Designing an antibody Fv against a DNA-binding protein

A tyrosine at the end of a helix marks this site on the target, a DNA-binding protein. Beyond it runs a loop that mixes charged side chains with a short hydrophobic stretch.

Target sequence: MDSVMQQFSDWLKGTIKETLNKLLEIERDDGYNELMNATETCKFLGVDYSTFQKYRYSDDFPKELPAKRWSKRAIKKWLENQI

Starting Fv: VH: QVQLVQSGAEVKKPGSSVKVSCKASGYTFTRYDIHWVRQAPGQGLEWIGYILPAYDYTEYNQKFKDKATITADESTNTAYMELSSLRSEDTAVYYCAREGPGLAYWGQGTLVTVSS VL: DIQMTQSPSTLSASVGDRVTITCSASSSVKIVHWYQQKPGKAPKLLIYTTDDLQSGVPARFSGSGSGTEFTLTISSLQPDDFATYYCHQDFSLPETFGQGTKVEVK

Here is the predicted structure of the unmutated complex.
Amino acid sequence: MDSVMQQFSDWLKGTIKETLNKLLEIERDDGYNELMNATETCKFLGVDYSTFQKYRYSDDFPKELPAKRWSKRAIKKWLENQI
Amino acid sequence: QVQLVQSGAEVKKPGSSVKVSCKASGYTFTRYDIHWVRQAPGQGLEWIGYILPAYDYTEYNQKFKDKATITADESTNTAYMELSSLRSEDTAVYYCAREGPGLAYWGQGTLVTVSS
Amino acid sequence: DIQMTQSPSTLSASVGDRVTITCSASSSVKIVHWYQQKPGKAPKLLIYTTDDLQSGVPARFSGSGSGTEFTLTISSLQPDDFATYYCHQDFSLPETFGQGTKVEVK
């Protein structure tokens, strides 16, 4: 029975998981949720609602998710492709 | 090139059900909402609800939540709306429409007539 | 629910007239869309996001407005424009249409 090996493996996995959680918290600390509604997305992009509606139907804009939500990560990636 | 083709007219008795189909072509079916809108004879337009096919996600006008069931089949690029417990006041033309922006593309409509 | 109230309900006009249809929302909706419908036909999108012309729609159609008050204008009515017109809001659920404005021959 490899209980000593299992104990070390579990400790290492826990330490890695804790480090990743801290990094994810830093990434989320820009004041925006990962899933944004239309109003939040407008504010994040710095555009009015009419302009947002034109963006969201272009072929390269991030896909709409359930309940009219958009991924912040996908929006950031889309913005990188615009510059 | 975007096209929505609906199933044919139906004549139904009160208390029965009907399932209207809306076959989509000319675009990526899973990327856009499909809406359903009804128009009773001589009346205006009423929004029923929509489906986002990629997730089987629906939203309904509360007025129709116990009347209509909206579904989609990605393998056939077809949306469906089932109306249950039909009454004479459910007699209307039922349209499917694709969003983007507004309701940009419409099916030809399906007349559902409910009579004894 | 946001009610969309169109004015007038019926409008008699002649070819060449300037036609203005208004749409009043019971609370702010940001933008509206406008549709034309002829008897026995599905509605056709004319204007989206308040003031943008759909592809293939003649330039005599225009839209304006904000908040709760929106207008559709036909600068010089043509024979093809006798139809019923609807405004539509999709900002708040449930989505709602105006009751319609029938434009008919004077």

All structures and binding effects here come from computation, and none is measured. HC and LC denote the binder's heavy and light chains, each numbered sequentially rather than by an antibody scheme.

The tyrosine, target Y57, meets HC E99 and P101 in CDR-H3. CDR-H2 covers target E64 to K68, while the LC faces the helical stretch from target Y49 to K54. Each candidate is made from, and compared with, the parent sequence, meaning the best design so far.

1. Problem: HC L52 in CDR-H2 rests against target E64, L65 and P66. What does HC L52W do? Solution: Predicted affinity falls sharply, and the parent sequence stays. No reliable pose emerges, but the indole may be too bulky for the space that leucine fills.

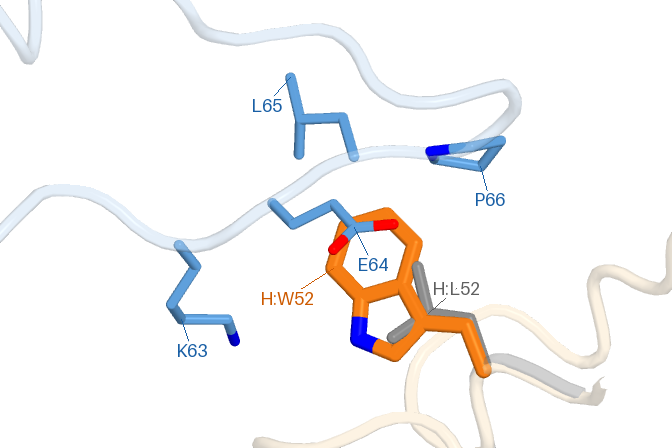
HC L52W beside target K63 to P66, with the old side chain gray, the new one orange and target residues blue. The close-ups each come from a single predicted structure, whose polar contacts are dashed; only those that persist from model to model count as bonds in the text.

2. Problem: In CDR-H2, HC Y50 lies against target K68, and HC Y57 against target P66 and A67. How does HC Y50L/Y57R fare? Solution: The modelled interaction gets much weaker, and the pair is dropped. The binder's placement is uncertain. Losing two aromatic surfaces plausibly costs packing, though neither mutation can be blamed alone.

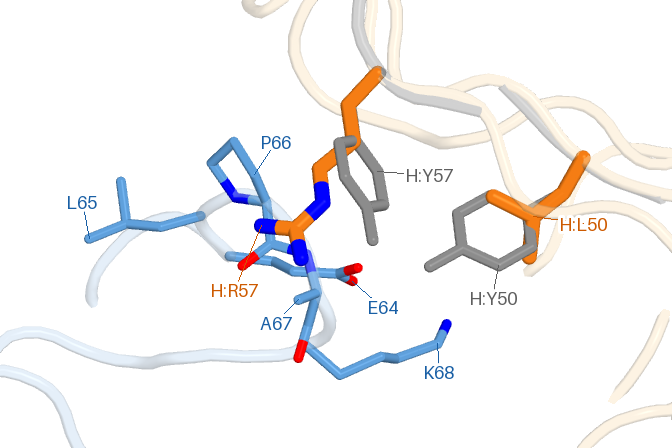
HC Y50L/Y57R with target E64 to K68.

3. Problem: HC Y55, also in CDR-H2, covers target L65 and P66. What follows from HC Y55L? Solution: This mutation is expected to hurt badly and is not kept. Its contacts cannot be assigned with confidence. Since leucine is hydrophobic too, the tyrosine's shape or reach probably matters.

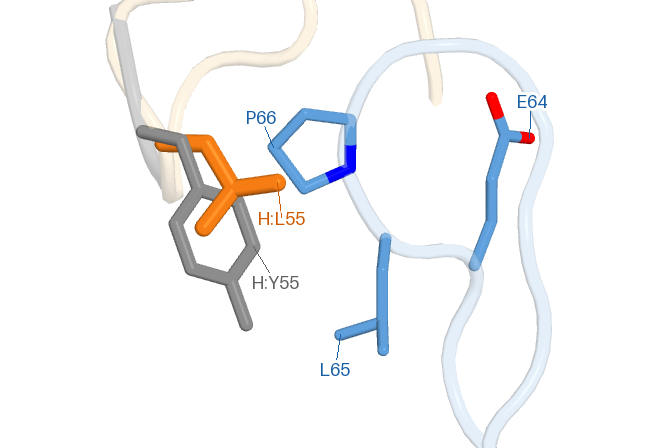
HC Y55L near target E64, L65 and P66.

4. Problem: HC Y55R/P101A changes the tyrosine over target L65 and P66, along with the CDR-H3 proline against target Y57. What is the effect? Solution: Predicted affinity decreases steeply, so the parent sequence stands. There is no dependable pose. A charge beside hydrophobic residues and a smaller surface against target Y57 could both contribute.

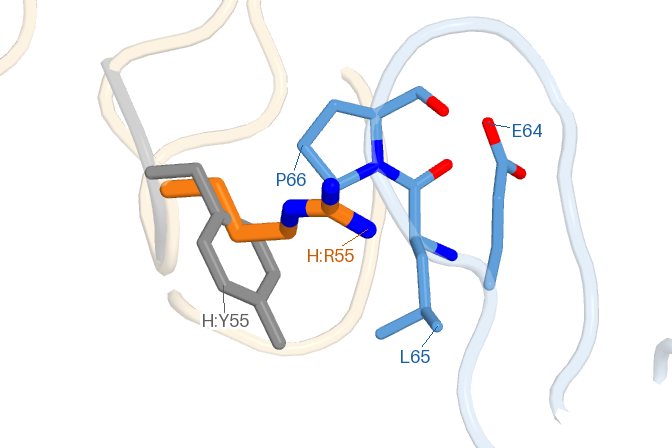
HC Y55R near target E64, L65 and P66.

5. Problem: HC Y32 in CDR-H1 only grazes target Y57 and D59, while HC Y50 leans on target K68. What does HC Y32F/Y50V bring? Solution: The pair is predicted to destabilize the complex and is discarded. The new geometry is unresolved. Valine may be too short to reach target K68, but the hydroxyl lost at HC 32 could also matter.

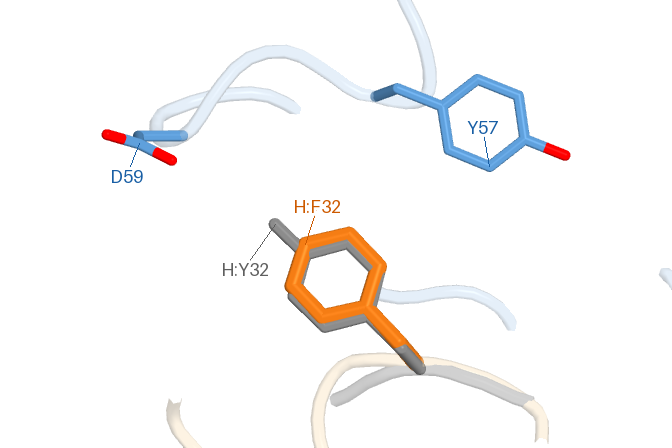
HC Y32F with target Y57 and D59.

6. Problem: HC Y57 sits against target P66 and A67. What happens with HC Y57I alone? Solution: Predicted affinity falls a long way, and the tyrosine stays. Although no trustworthy pose is available, aromatic rings often stack well on proline, and a branched aliphatic side chain may be a poor substitute.

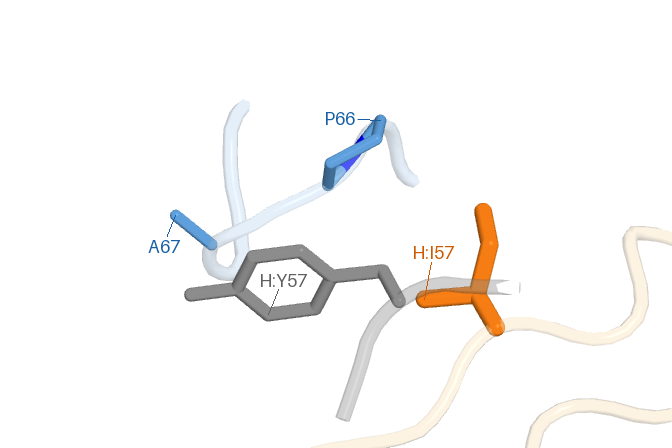
HC Y57I beside target P66 and A67.

7. Problem: HC R31 in CDR-H1 hydrogen-bonds to the backbone of target S58 and F61, and HC Y50 contacts target K68. How does HC R31Q/Y50E compare? Solution: The modelled interaction becomes far weaker, and neither mutation is kept. Glutamate could in principle pair with target K68, but no settled pose supports this. Losing arginine's backbone bonds, tyrosine's packing or both may be responsible.

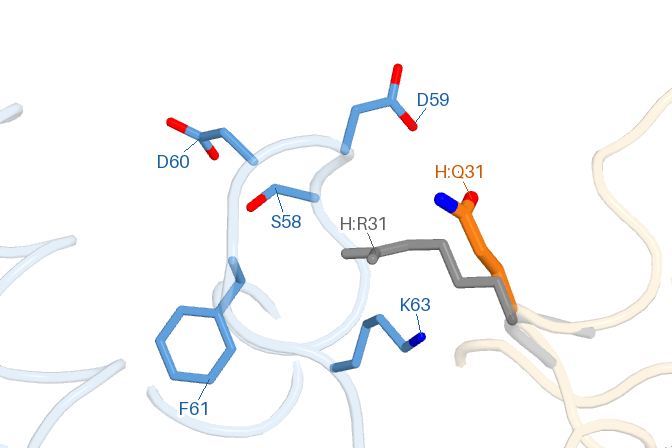
HC R31Q with target S58 to F61 and K63.

8. Problem: HC R31D/Y50W replaces the same backbone-binding arginine and the same tyrosine against target K68. Which way does the prediction move? Solution: Predicted affinity decreases, leaving the parent sequence unchanged. The new contacts are uncertain. Aspartate cannot donate hydrogen bonds as arginine does, which may matter, but its effect cannot be separated from tryptophan's.

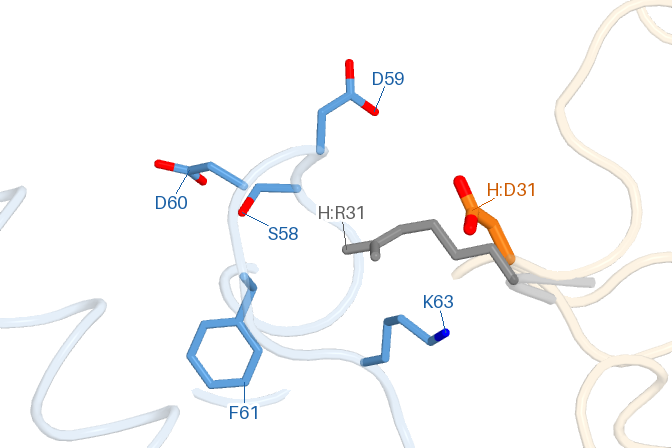
HC R31D with target S58 to F61 and K63.

9. Problem: HC Y32 makes only glancing contact with target Y57 and D59. What does HC Y32R do? Solution: Predicted affinity rises, and this candidate becomes the parent sequence. The arginine lies against target Y57 and hydrogen-bonds to its backbone. Its long, flexible side chain probably suits the helix end, where backbone carbonyls tend to be available to a donor. As the only mutation, it earns the credit.

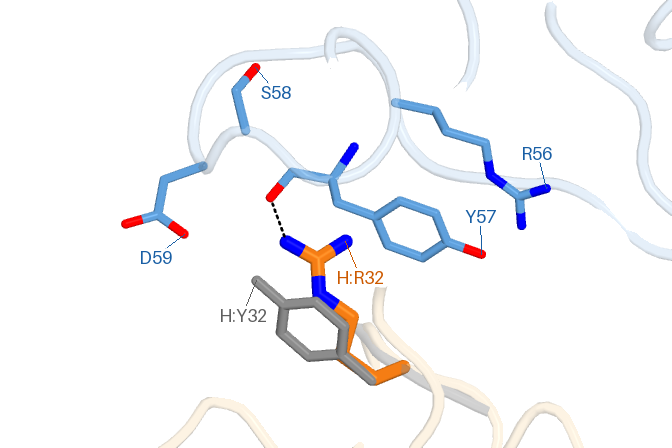
HC Y32R with target R56, Y57, S58 and D59.

10. Problem: HC R32 now engages target Y57, and LC I31 in CDR-L1 touches target Y49 and S50. What comes of HC R32F with LC I31F? Solution: Together they are expected to hurt, and both are dropped. The binder cannot be placed reliably. Phenylalanine cannot make arginine's hydrogen bond, and a ring at LC 31 might also crowd the helix.

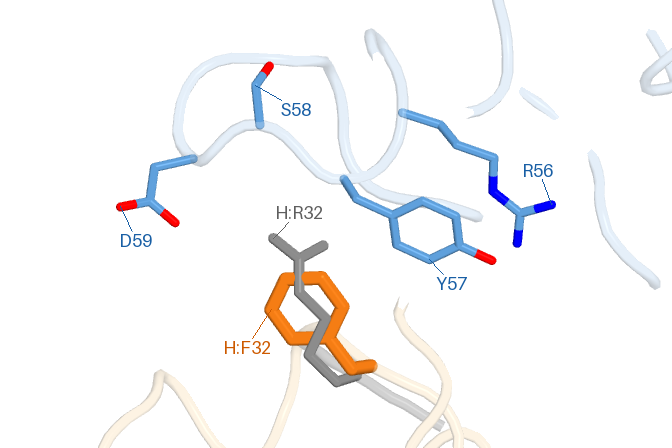
HC R32F with target R56, Y57, S58 and D59.

11. Problem: Neither LC L93 nor LC E95, both in CDR-L3, contacts the target consistently. What does LC L93D/E95W change? Solution: The modelled interaction gets stronger, and both mutations enter the parent sequence. LC D93 still has no steady partner, LC W95 just brushes target K68, and LC T49 loses its packing against target Q53. These contacts do not explain the gain.

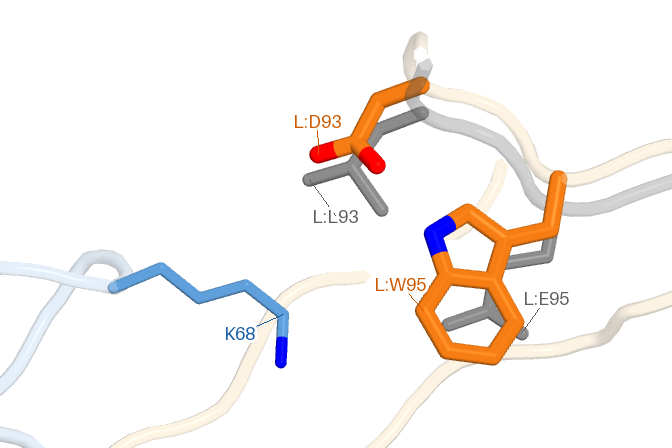
LC L93D/E95W with target K68.

12. Problem: HC D33 in CDR-H1 forms a salt bridge with target K68 but sits near the like-charged target E64. LC K30 in CDR-L1 rests on target Y49. How does HC D33S with LC K30E fare? Solution: Predicted affinity increases, and both are carried forward. HC S33 lightly touches target E64, LC E30 keeps the packing on target Y49, and HC L52 loses its packing on target P66. Relief of repulsion may outweigh the lost salt bridge, though the LC charge reversal could also contribute.

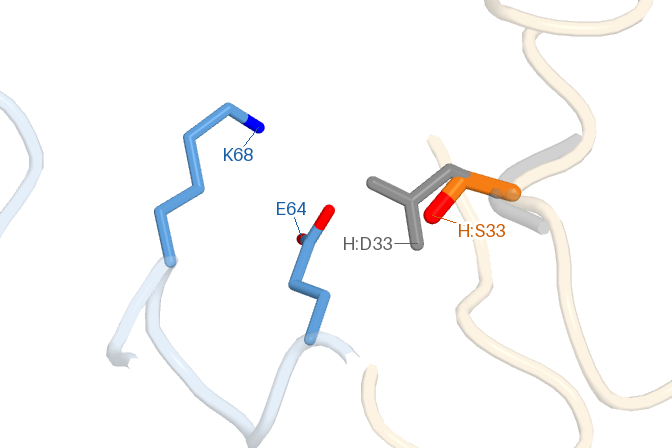
HC D33S with target E64 and K68.

13. Problem: In this parent sequence, HC R32 lies on target Y57 and bonds to the backbone of target Y57 and S58. HC G100 in CDR-H3 grazes target Y57. What does HC R32Y/G100Y do? Solution: It is predicted to destabilize the complex greatly and is rejected. HC Y100 hydrogen-bonds to target R56 and packs against target R56 and Y57, while HC Y32 merely skims target K63. The pose shifts: CDR-H2 gains hydrogen bonds to target E64 and A67, but HC R31 loses its bond to target F61. The additions apparently cannot make up for the disturbed CDR-H1.

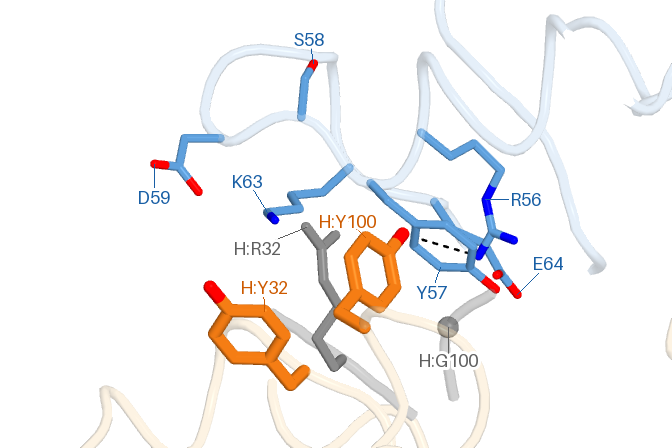
HC R32Y/G100Y with target R56 to D59, K63 and E64.

14. Problem: HC R32K/L52F replaces the arginine bonded to target Y57 and S58 and the leucine against target E64 and L65. What is the result? Solution: Predicted affinity falls steeply, so the parent sequence stays. HC F52 keeps leucine's partners, but HC K32 hardly reaches target Y57. HC R31 also loses its backbone bonds to target D59 and F61 and its packing on target K63. Positive charge alone may be insufficient at HC 32, or the larger ring at HC 52 may displace CDR-H1.

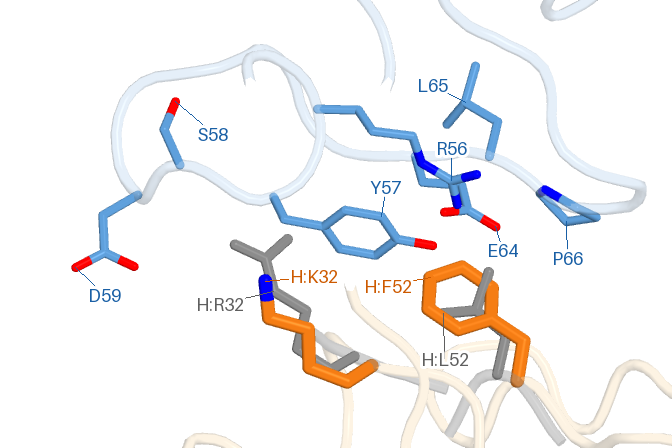
HC R32K/L52F with target R56 to D59 and E64 to P66.

15. Problem: HC R32 holds the backbone of target Y57 and S58, whereas HC G100 scarcely meets target Y57. What about HC R32Y/G100Q? Solution: The modelled interaction gets weaker, and the pair is set aside. HC Y32 packs against target Y57 without the hydrogen bonds, and HC Q100 makes little contact. Gains elsewhere, from HC R31, L52 and P101 to target S58, P66 and Q53 respectively, seem not to replace arginine's bonds.

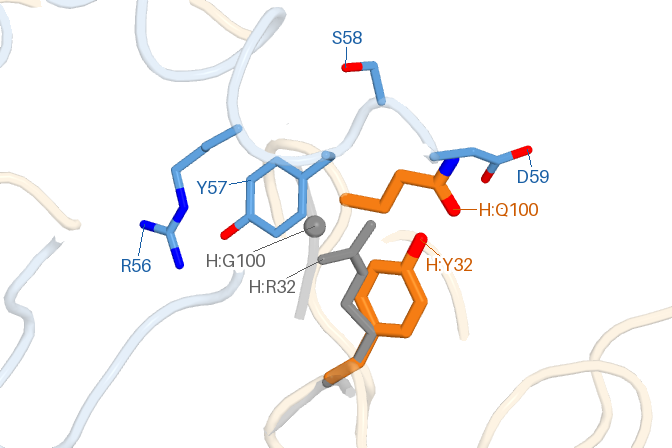
HC R32Y/G100Q with target R56 to D59.

16. Problem: LC F91 in CDR-L3 lies against target Y49, and HC R32 engages target Y57 and S58. How does HC R32S with LC F91I compare? Solution: Predicted affinity decreases, and neither is retained. HC S32 has no lasting contact, and LC I91 only brushes target Y49. Although HC L52 regains target P66, LC D90 loses its backbone bond to target Y49 and HC R31 its packing on target K63. Both replacements may be too small to reach their partners well.

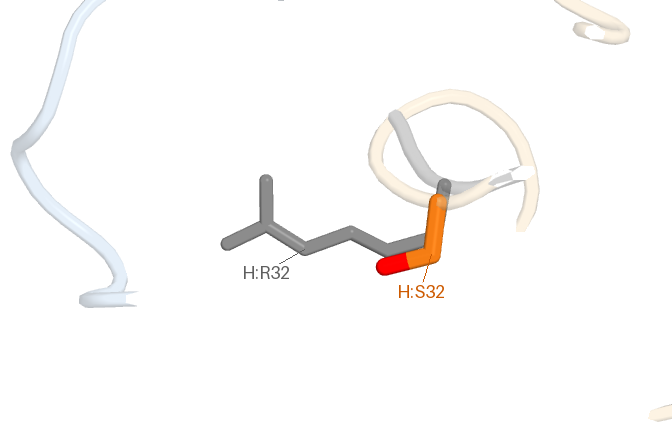
HC R32S, with no target residue near enough to be drawn.

17. Problem: HC Y55 and Y57 together cover target L65, P66 and A67. What does HC Y55W/Y57R do? Solution: The pair is expected to hurt severely and is dropped. HC W55 keeps its packing and adds a hydrogen bond to the backbone of target E64. However, HC R57 packs against target P66 without A67, and HC L52 loses target L65. Removing the ring at HC 57 is a plausible cause, consistent with candidates 2 and 6, though tryptophan may share the blame.

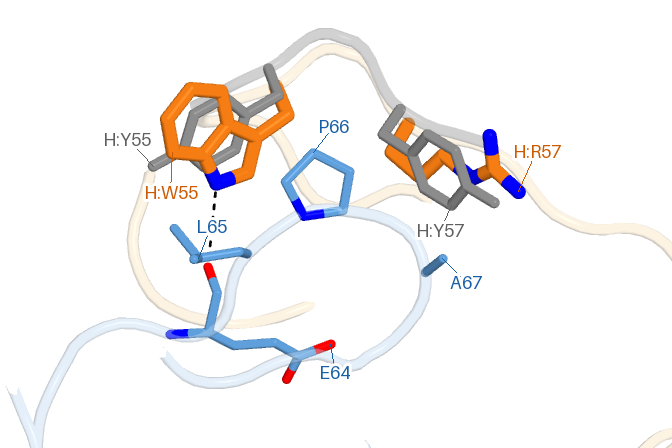
HC Y55W/Y57R with target E64 to A67.

18. Problem: HC R32Y/G100N replaces the arginine bonded to target Y57 and S58 and the glycine that skims target Y57. What follows? Solution: Predicted affinity falls sharply, and the parent sequence stands. HC N100 bonds to the backbone of target R56 and rests on target Y57, and HC L52 regains target P66, but HC Y32 only grazes target D59. As in candidates 13 and 15, losing arginine probably costs more than HC 100 supplies, although replacing glycine could itself strain the loop.

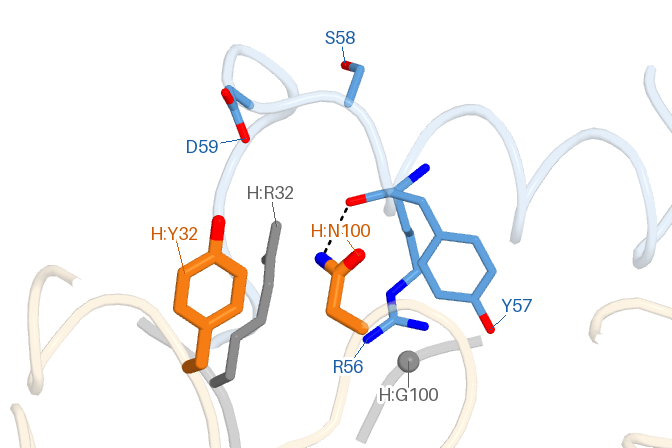
HC R32Y/G100N with target R56 to D59.

The best design overall is candidate 12, carrying HC Y32R/D33S and LC K30E/L93D/E95W. Its predicted affinity is far above that of the starting Fv, and its interface is modelled with moderate confidence.

Final Fv: VH: QVQLVQSGAEVKKPGSSVKVSCKASGYTFTRRSIHWVRQAPGQGLEWIGYILPAYDYTEYNQKFKDKATITADESTNTAYMELSSLRSEDTAVYYCAREGPGLAYWGQGTLVTVSS VL: DIQMTQSPSTLSASVGDRVTITCSASSSVEIVHWYQQKPGKAPKLLIYTTDDLQSGVPARFSGSGSGTEFTLTISSLQPDDFATYYCHQDFSDPWTFGQGTKVEVK

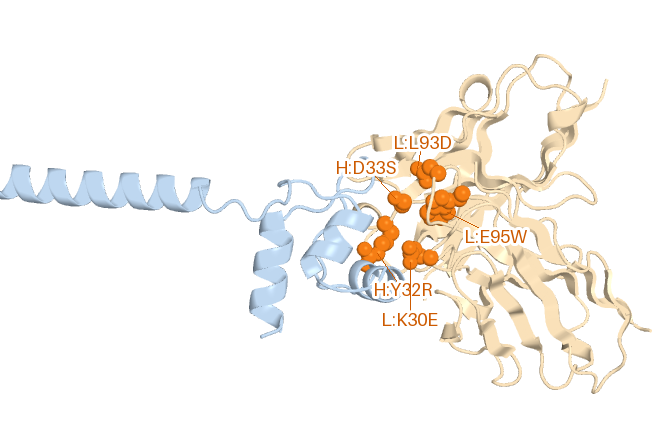
The whole final complex, with the target pale blue, the binder pale orange and side chains that differ from the start as orange spheres.

For this target, the predictions favor long hydrogen-bond donors facing the backbone where helix becomes loop. HC R32 bonds to target Y57 and S58, and HC R31 to target D59 and F61. Arginine at HC 32 is the one gain isolated by a single mutation. Along target E64 to A67, the predictions favor leucine at HC 52 and tyrosines at HC 55 and 57, each supported by a single replacement that sharply lowers predicted affinity.

Elsewhere in the model, HC E99, which is never varied, forms a salt bridge with target R56 and joins HC P101 against target Y57. LC E30, I31 and F91 gather around target Y49, LC D90 hydrogen-bonds to target Y49 and Q53, and LC D52 pairs with target K54. A small neutral residue at HC 33, near target E64, appears suitable, though it and the three retained LC mutations are supported only in pairs.

The predictions argue against bulky rings at HC 52, nonaromatic residues at HC 55 or 57, and giving up HC R32 for contacts elsewhere. Replacing HC R31, Y50, G100 or P101, or LC I31 or F91, also accompanies lower predicted affinity, but always alongside another mutation, so those cautions are less certain.